User: What is the target?

Expert: It is a DUF309 domain-containing protein from Sneathiella. The site is mostly helical and mixes aromatic, aliphatic and charged side chains.

User: The target sequence is: MTLLVKEAPYSAADILPQGPMHRRVGDRDCIHAETKRTIELFMGRDDRVSLKSLEKVSLGCVFFEAGYYWEAHEVWEGVWLECLPNSAEKFFLQAMIQLTNAKLKKDLGRFDAAVRLGKLSRALLEQAFSGKVESIYQIRLADITPFFEGFKSNNDI

The starting design, a 77-residue minibinder, is: MTEEELKKEAEKMAEEFSEEYKEMGGKATVESLKMDFWFYYDLEDVPGIKNEEDFRKLLSLAAEELIEIAKKEAEQQ

Backbone model:
């Protein structure tokens, strides 16, 4: 199950650090040195690479599916800042950023915070898709829904 | 919380975060700081905050205050 757009000009191997995953939260200095350079290159701080918004969103998806939630947050925030106010894209990216925050809180054992952020993320995602769009950045609501399974409390529906 | 209590807590939060912000080397907008604060702060850790709406207001005010602190420091260099 992958959120990567099929025609991205890079692969997961081009993006992700080689070797075993360190801790996803709190291991920022080791992982972030490599991923920081990758983000700087692909997010337009180097004129040698120029990605479209769709390709930048997909970069965040590569990090997200691999558990690099801080990196996904940074990438998606960069795109989010350029979105038109009140657009479906802005609500969608805000939802995805808050999902990364929820995942990070869960990894830290902050479960009440994770549940609240998961609910915020879900509400924003539903707002993004409220105009009956089939997809945003080629991602359907159904493609994201499974990532919320870890944030329900025993009493949540 | 009252607006005054929120503002006082926001100033405290901005001051506490100002060294972390400088170490991150960040340029930031109010909107980007608000998004980051959701990671660094939890509702449960702020005394007197009882709901997410007050927490959101607190984070917004803290982001505004932090930008002002950073602006003043840039002017002194």
């Amino acid at each position: 199950m992958t959120l990567l757009v099929k025609e991205a000009p890079y692969s997961a191997a081009d993006i992700l650090p080689q070797g075993p995953m360190h801790r996803r939260v709190g291991d920022r200095d080791c992982i972030h040195a490599e991923t920081k350079r990758t983000i700087e290159l692909f997010m337009g701080r180097d004129d040698r690479v120029s990605l479209k918004s769709l390709e930048k969103v997909s970069l965040g998806c590569v990090f997200f599916e691999a558990g690099y939630y801080w990196e996904a947050h940074e990438v998606w925030e960069g795109v989010w800042l350029e979105c038109l106010p009140n657009s479906a894209e802005k609500f969608f990216l805000q939802a995805m950023i808050q999902l990364t925050n929820a995942k990070l809180k869960k990894d830290l054992g902050r479960f009440d915070a994770a549940v609240r952020l998961g609910k915020l993320s879900r509400a924003l995602l539903e707002q993004a898709f409220s105009g009956k769009v089939e997809s945003i950045y080629q991602i359907r609501l159904a493609d994201i829904t499974p990532f919320f399974e870890g944030f329900k409390s025993n009493n949540d529906i | 919380m009252t607006e005054e209590e929120l503002k006082k807590e926001a100033e405290k939060m901005a001051e506490e975060f100002s060294e972390e912000y400088k170490e991150m080397g960040g340029k930031a907008t109010v909107e980007s700081l608000k998004m980051d604060f959701w990671f660094y702060y939890d509702l449960e850790d702020v005394p007197g905050i009882k709901n997410e709406e007050d927490f959101r207001k607190l984070l917004s005010l803290a982001a505004e205050e932090l930008i002002e602190i950073a602006k003043k420091e840039a002017e002194q260099q």

Expert: All structures and binding effects here are model predictions, so experiments might show something different. Each trial mutates the template, meaning the best design so far.

User: The starting design has no reliable pose to read contacts from. What's the verdict on phenylalanine in place of Glu20 in helix 1, arginine in place of Trp38 in helix 2, and threonine in place of Asp45 in the following loop?

Expert: Favourable: predicted binding improves greatly, and this becomes the template. Phe20 rests against the target's Ile31 and Arg38 against its Leu117, while Thr45 grazes its Arg110. The new packing may help seat both helices, though no single mutation can take the credit.

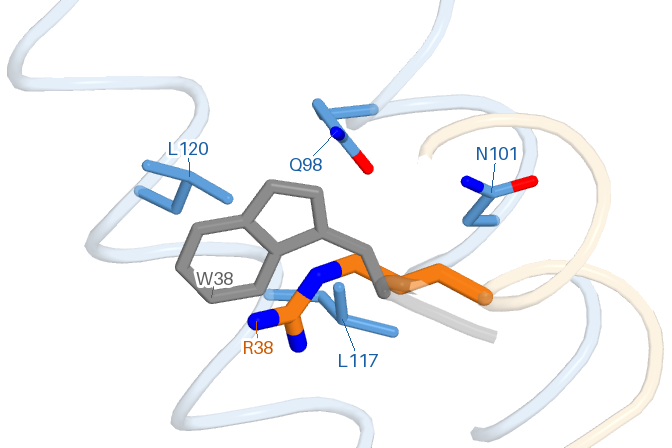
Arginine (orange) in place of Trp38 (gray), with the target's Gln98, Asn101, Leu117 and Leu120 in blue. In every panel, a dashed line is a polar contact in that particular model; some don't hold up in repeat predictions, and the text doesn't count them.

User: Binder Glu23 in helix 1 grazes target Lys36, and the loop's Leu43 leans on target Arg116. Does binding get worse or better with aspartate in place of Glu23 and isoleucine in place of Leu43?

Expert: Worse, the model suggests. Both contacts persist, but binder Tyr41 loses its backbone hydrogen bond to target Lys105, and binder Glu52 its salt bridge to target Arg116. Isoleucine branches closer to the backbone, which may shift the loop.

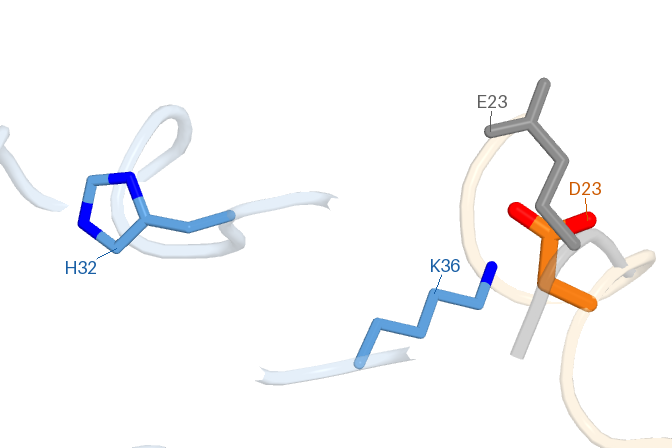
Aspartate in place of Glu23, beside target His32 and Lys36.

User: Phe39 in helix 2 nestles among the target's Tyr69, Trp70, Asn101 and Leu104, and the loop's Tyr41 lies on target Val25. Both make backbone hydrogen bonds to target Lys105, while Glu52 in helix 3 pairs with target Arg116. True or false: leucine in place of Phe39, histidine in place of Tyr41 and aspartate in place of Glu52 make a weaker binder.

Expert: True, it is predicted to be much weaker. Leu39 keeps the backbone bond and meets target Trp70, His73 and Asn101, but misses Tyr69 and Leu104. His41 only brushes target Lys105, Asp52 has no lasting partner, and binder Tyr40 trades its hydrogen bond to target Trp70 for packing. The smaller side chains probably lack the necessary reach.

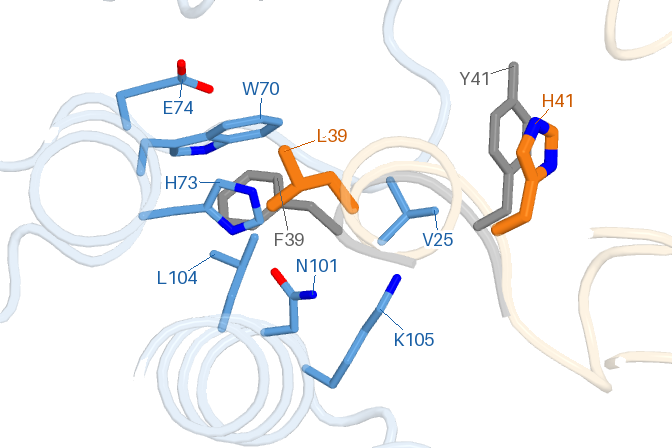
Leucine in place of Phe39 and histidine in place of Tyr41, with target Val25, Trp70, His73, Asn101, Leu104 and Lys105.

User: Asp42 in the binder's loop forms salt bridges with the target's Lys105 and Arg110 and touches its Ala113. Does alanine in place of Asp42 bring stronger binding than the template's?

Expert: No, computed binding weakens sharply, leaving no dependable pose. In this template, Asp42 seems to supply the negative charge that holds the loop to that basic patch.

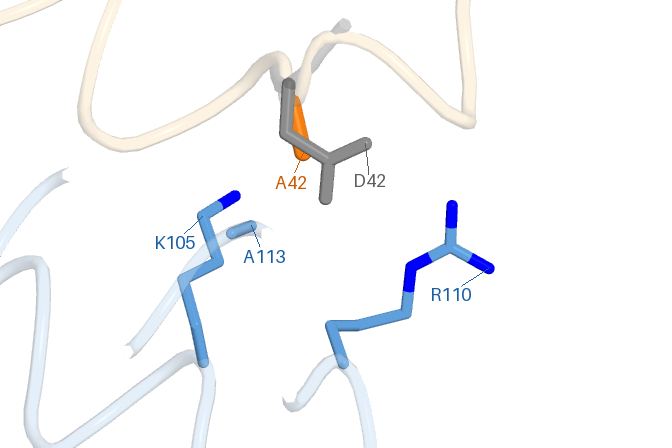
Alanine in place of Asp42, overlaid on the template's pose near target Lys105, Arg110 and Ala113.

User: Binder Arg38 lies on target Leu117, and Phe39 fills the space by target Tyr69, Trp70, Asn101 and Leu104. Do lysine in place of Arg38 and methionine in place of Phe39 strengthen binding?

Expert: No, modelled binding gets much weaker. Both make backbone hydrogen bonds to target Lys105, but Lys38 leaves target Leu117, and Met39 packs only against target Trp70 and His73. Binder Ser32 also loses target Trp80, and binder Tyr40 its hydrogen bond to Trp70. As with leucine, losing the ring at 39 is a plausible cause, though neither trial isolates it.

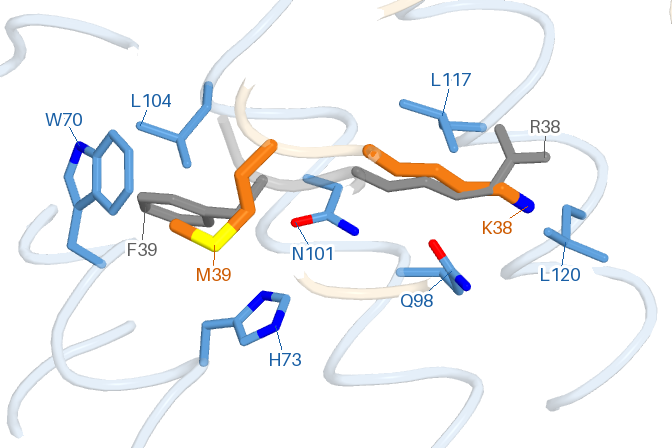
Lysine in place of Arg38 and methionine in place of Phe39, with target Trp70, His73, Asn101, Leu104 and Leu117.

User: Glu23, Arg38 and Glu52 meet the target's Lys36, Leu117 and Arg116, respectively. Is the binder improved by serine in place of Glu23, leucine in place of Arg38 and glutamine in place of Glu52?

Expert: It appears not; predicted binding hardly changes, so the template stays. Ser23 still grazes target Lys36, Leu38 keeps target Leu117 and adds a backbone bond to Lys105, and Gln52 rests on target Arg116 without a salt bridge. Binder Tyr40 gains contact with target Arg28. Position 38 may depend more on nonpolar packing than on charge.

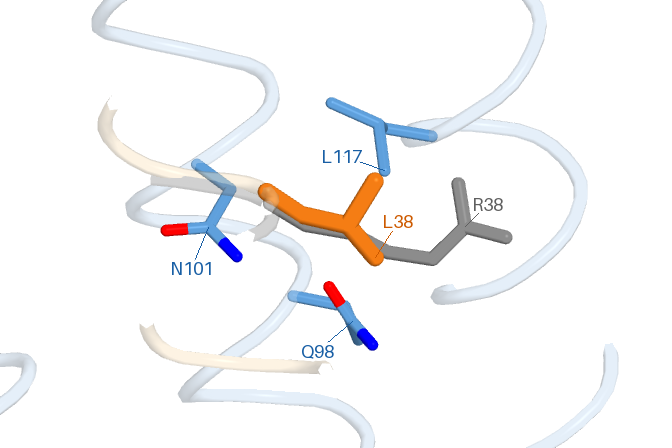
Leucine in place of Arg38, beside target Gln98, Asn101 and Leu117.

User: Asp36 in helix 2 hydrogen-bonds to the target's His73, close to its like-charged Glu74 and Glu77. Binder Tyr41 holds target Val25 and Lys105, and Glu52 holds target Arg116. What's the verdict on serine in place of Asp36, arginine in place of Tyr41 and glutamine in place of Glu52?

Expert: Unfavourable, with far weaker predicted binding and no trustworthy pose. Gln52 is tolerated in the previous combination, so suspicion falls on losing the bond to target His73 or bringing a positive charge near target Lys105.

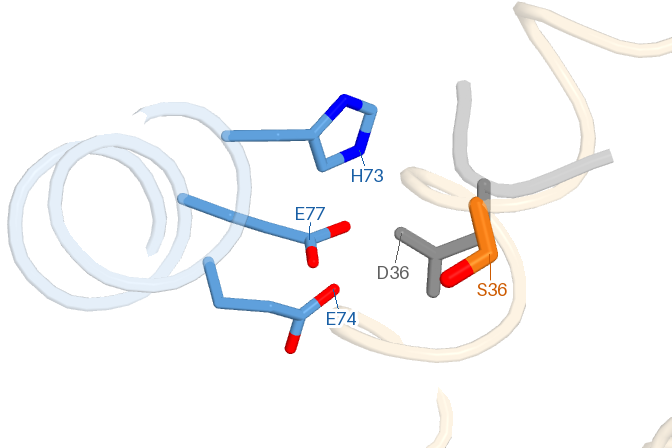
Serine in place of Asp36, overlaid on the template's pose near target His73, Glu74 and Glu77.

User: Binder Asp42 bridges the target's Lys105 and Arg110 and touches its Ala113. Does binding get worse or better with glutamate in place of Asp42?

Expert: Better, by the prediction, and Glu42 enters the template. It keeps all those contacts and adds packing against target Arg110. The extra methylene probably lets it lie along the arginine while preserving the charge pairing.

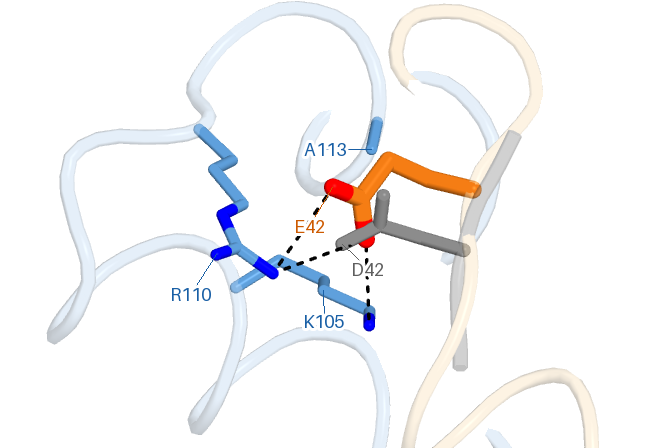
Glutamate in place of Asp42, with target Lys105, Arg110 and Ala113.

User: Met24 in helix 1 touches target Ile31 and Trp70, Glu31 in helix 2 lies on target Trp80, and Glu42 holds the basic patch. True or false: valine in place of Met24, leucine in place of Glu31 and lysine in place of Glu42 weaken binding.

Expert: True, expected binding falls steeply, and the binder cannot be placed reliably. Lys42 would face target Lys105 and Arg110, making repulsion a likely cause, although the other mutations may contribute.

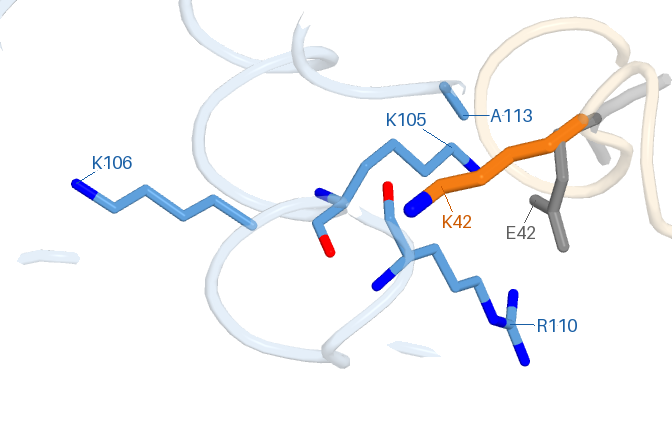
Lysine in place of Glu42, overlaid on the template's pose near target Lys105, Lys106, Arg110 and Ala113.

User: Tyr40 in helix 2 hydrogen-bonds to the target's His22 and Trp70 and lies against its His22, Arg24 and Val25. Met24 meets target Ile31 and Trp70, and Arg38 meets target Lys105 and Leu117. Do serine in place of Met24, alanine in place of Arg38 and isoleucine in place of Tyr40 give stronger binding than the template's?

Expert: No, modelled binding weakens greatly, with no clear pose. Shrinking three side chains probably strips away packing, and isoleucine has no hydroxyl for hydrogen bonding.

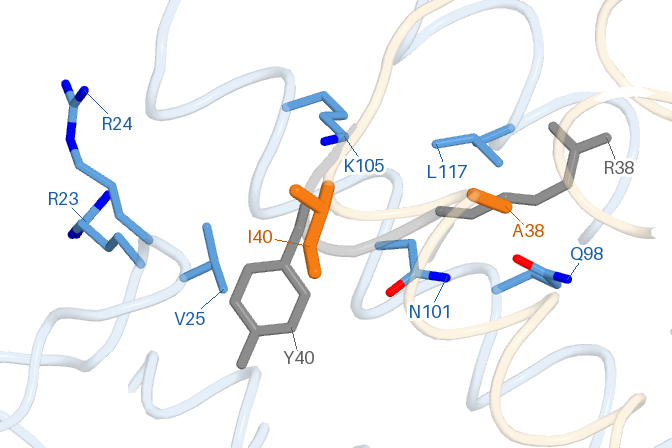
Isoleucine in place of Tyr40 and alanine in place of Arg38, overlaid on the template's pose near target Arg24, Val25, Lys105 and Leu117.

User: Met35 in helix 2 sits against the target's Trp80 and Ile97, with a backbone bond to its Asn101. Glu42 pairs with target Lys105 and Arg110. Do glutamine in place of Met35 and aspartate in place of Glu42 strengthen binding?

Expert: No, predicted binding gets far weaker and the pose becomes uncertain. Asp42 undoes a gain but supports a pose in the earlier template, so the larger problem is probably glutamine's polar amide on a hydrophobic surface.

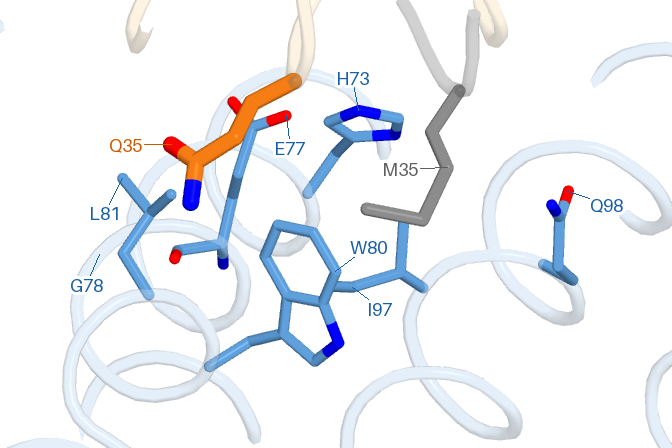
Glutamine in place of Met35, overlaid on the template's pose near target Glu77, Trp80, Leu81 and Ile97.

User: Phe17 in helix 1 contacts target Val25. Is the binder improved by tyrosine in place of Phe17?

Expert: It appears not; computed binding worsens greatly, and no convincing pose remains. The added hydroxyl may be crowded or buried without a partner, but the contacts don't explain so large a loss.

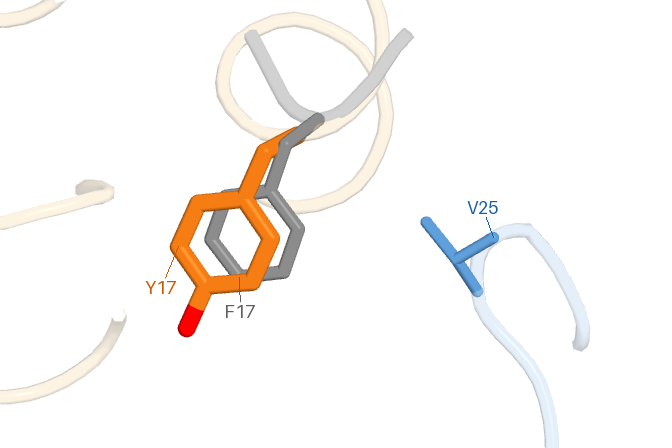
Tyrosine in place of Phe17, overlaid on the template's pose beside target Val25.

User: Binder Glu31 rests on target Trp80. What's the verdict on lysine in place of Glu31?

Expert: Unfavourable, with much weaker predicted binding and no reliable placement. The packing contact alone doesn't explain this, though repulsion from the target's nearby Lys90 might.

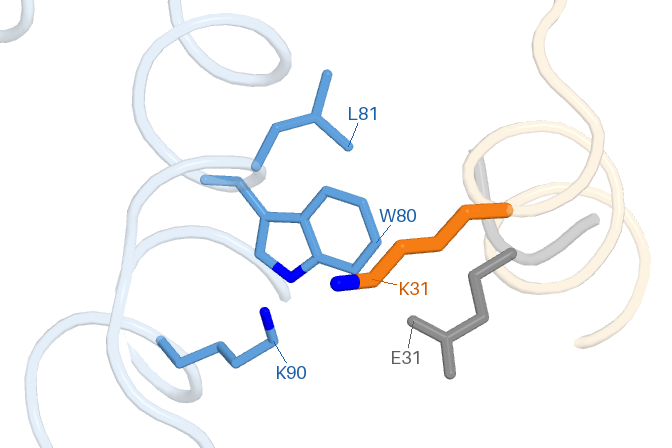
Lysine in place of Glu31, with target Trp80, Leu81 and Lys90.

User: Binder Tyr40 bonds to the target's His22 and Trp70 and touches its Arg24 and Val25. Does binding get worse or better with lysine in place of Tyr40?

Expert: Much worse, according to the model, which finds no settled pose. A flexible, charged chain probably cannot replace the ring's broad packing, especially near target Arg24.

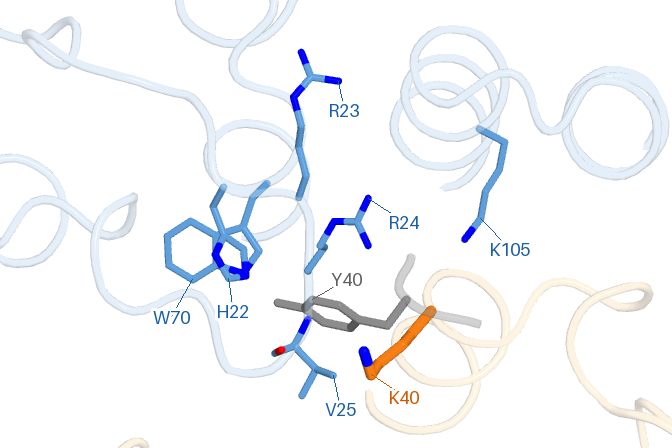
Lysine in place of Tyr40, overlaid on the template's pose near target His22, Arg24, Val25 and Trp70.

User: In the binder's loop, Glu42 bridges the target's Lys105 and Arg110 and touches its Ala113, while Thr45 has no lasting contact. True or false: alanine in place of Glu42 and aspartate in place of Thr45 make a weaker binder.

Expert: False, it is predicted to bind more strongly, and both mutations join the template. Ala42 only skims the basic patch, but Asp45, the starting residue restored, forms a salt bridge with target Arg110. Binder Met35 gains contact with target Gln94, Arg38 reaches target Leu120, and Tyr40 swaps its hydrogen bond to target Trp70 for packing. Since Ala42 fares badly alongside Thr45, the loop apparently needs an acid for Arg110, which either position can supply.

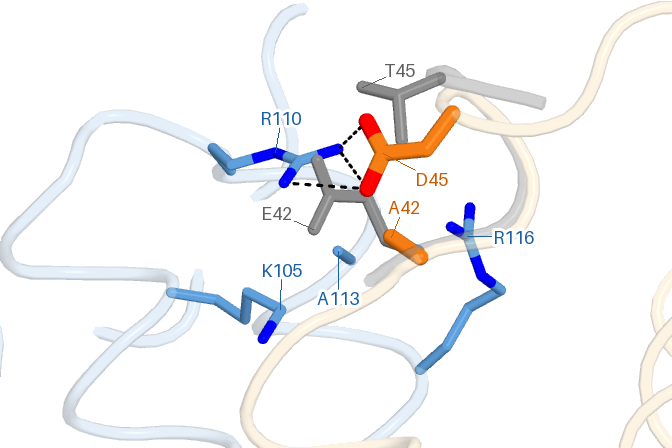
Alanine in place of Glu42 and aspartate in place of Thr45, with target Lys105, Arg110, Ala113 and Arg116.

User: Binder Glu31 lies on target Trp80, while Asp45 and Glu52 pair with target Arg110 and Arg116. Do glycine in place of Glu31, threonine in place of Asp45 and glutamine in place of Glu52 bring stronger binding than the template's?

Expert: No, expected binding drops sharply, without a credible pose. Neither 42 nor 45 now offers an acid, which probably releases target Arg110. Glycine may also loosen helix 2.

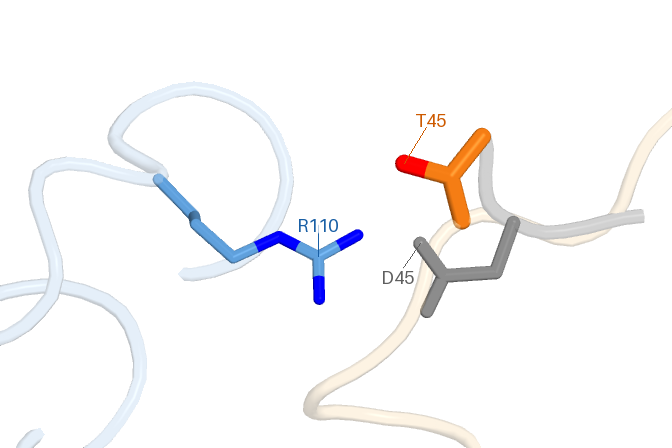
Threonine in place of Asp45, overlaid on the template's pose beside target Arg110.

User: Binder Glu52 forms a salt bridge with target Arg116. Does tyrosine in place of Glu52 strengthen binding?

Expert: No, modelled binding gets much weaker, and the pose is unresolved. Neutral glutamine is tolerated here in one combination, so the ring's bulk may matter beyond the lost charge.

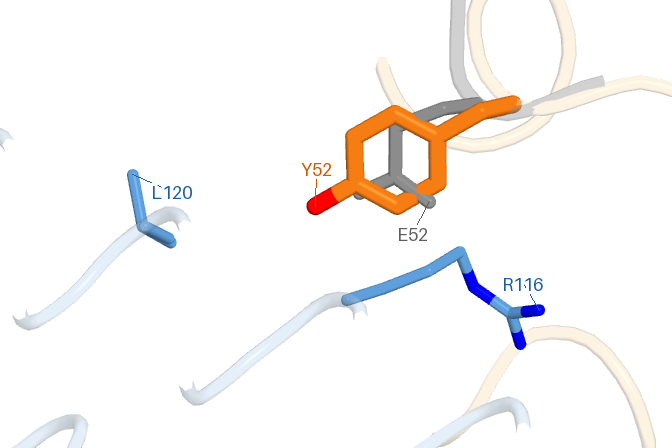
Tyrosine in place of Glu52, overlaid on the template's pose near target Arg116 and Leu120.

User: Binder Tyr40 now lies against target His22 and Trp70, hydrogen-bonding to the histidine. Gly48 in the loop and Glu68 in helix 3 make no consistent target contact. Is the binder improved by phenylalanine in place of Tyr40, glutamate in place of Gly48 and lysine in place of Glu68?

Expert: It appears not; predicted binding is about the same, and the template stays. Phe40 leaves the target's His22 and settles against its Asp27, Arg28, Ile31 and Trp70, while Glu48 and Lys68 find no steady partner. The ring at 40 seems more important than its hydroxyl.

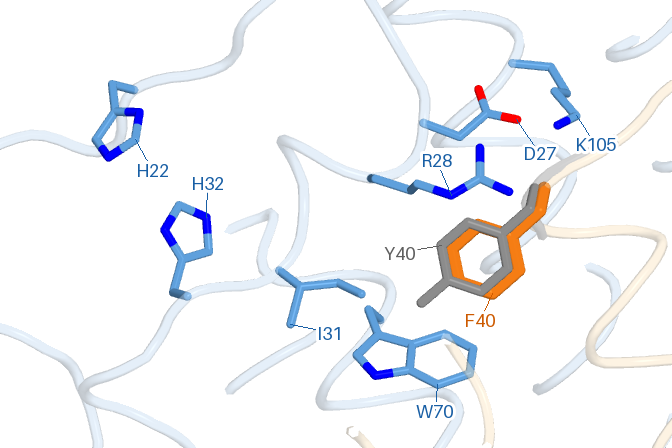
Phenylalanine in place of Tyr40, with target His22, Asp27, Arg28, Ile31 and Trp70.

User: Which design is best overall?

Expert: The one with phenylalanine in place of Glu20, arginine in place of Trp38 and alanine in place of Asp42. It has a confidently modelled interface and is predicted to bind far better than the start.

Its sequence is: MTEEELKKEAEKMAEEFSEFYKEMGGKATVESLKMDFRFYYALEDVPGIKNEEDFRKLLSLAAEELIEIAKKEAEQQ

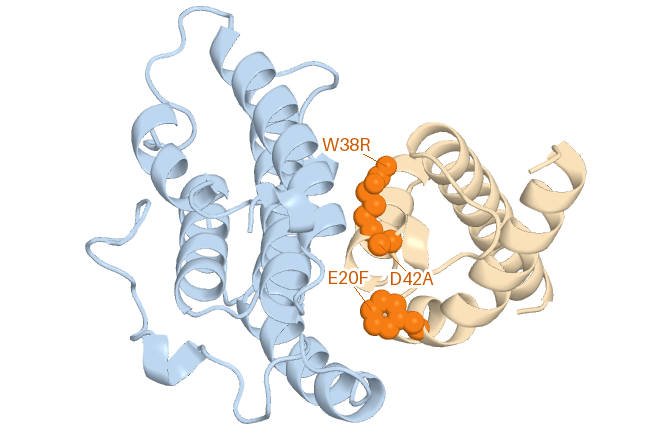
The final complex, with the target pale blue, the binder pale orange and side chains that differ from the start as orange spheres.

User: What does this target want from a binder?

Expert: The predictions favour large packing residues on helix 2. That means hydrophobic methionine at 35 against target Trp80 and Ile97, arginine or leucine at 38 against target Leu117, phenylalanine at 39 among target Tyr69, Trp70 and Leu104, and an aromatic ring at 40 beside Trp70. They also favour keeping binder Glu31 by target Trp80 and, in helix 1, Phe17. Binder Phe20 and Met24 add packing, against target His32 and Trp70 in the final pose.

For the target's basic patch, they favour an acid at binder position 42 or 45 to meet Arg110, with Ala42 plus Asp45 the best pairing tried. Binder Glu44 and Glu52 pair with target Arg116.

They argue against leaving Arg110 without an acid, and against lysine at binder position 31 or 40 and tyrosine at 17 or 52. Lysine at 42, a polar side chain at 35 and a nonaromatic one at 39 also look unfavourable, though that evidence comes only from combined mutations.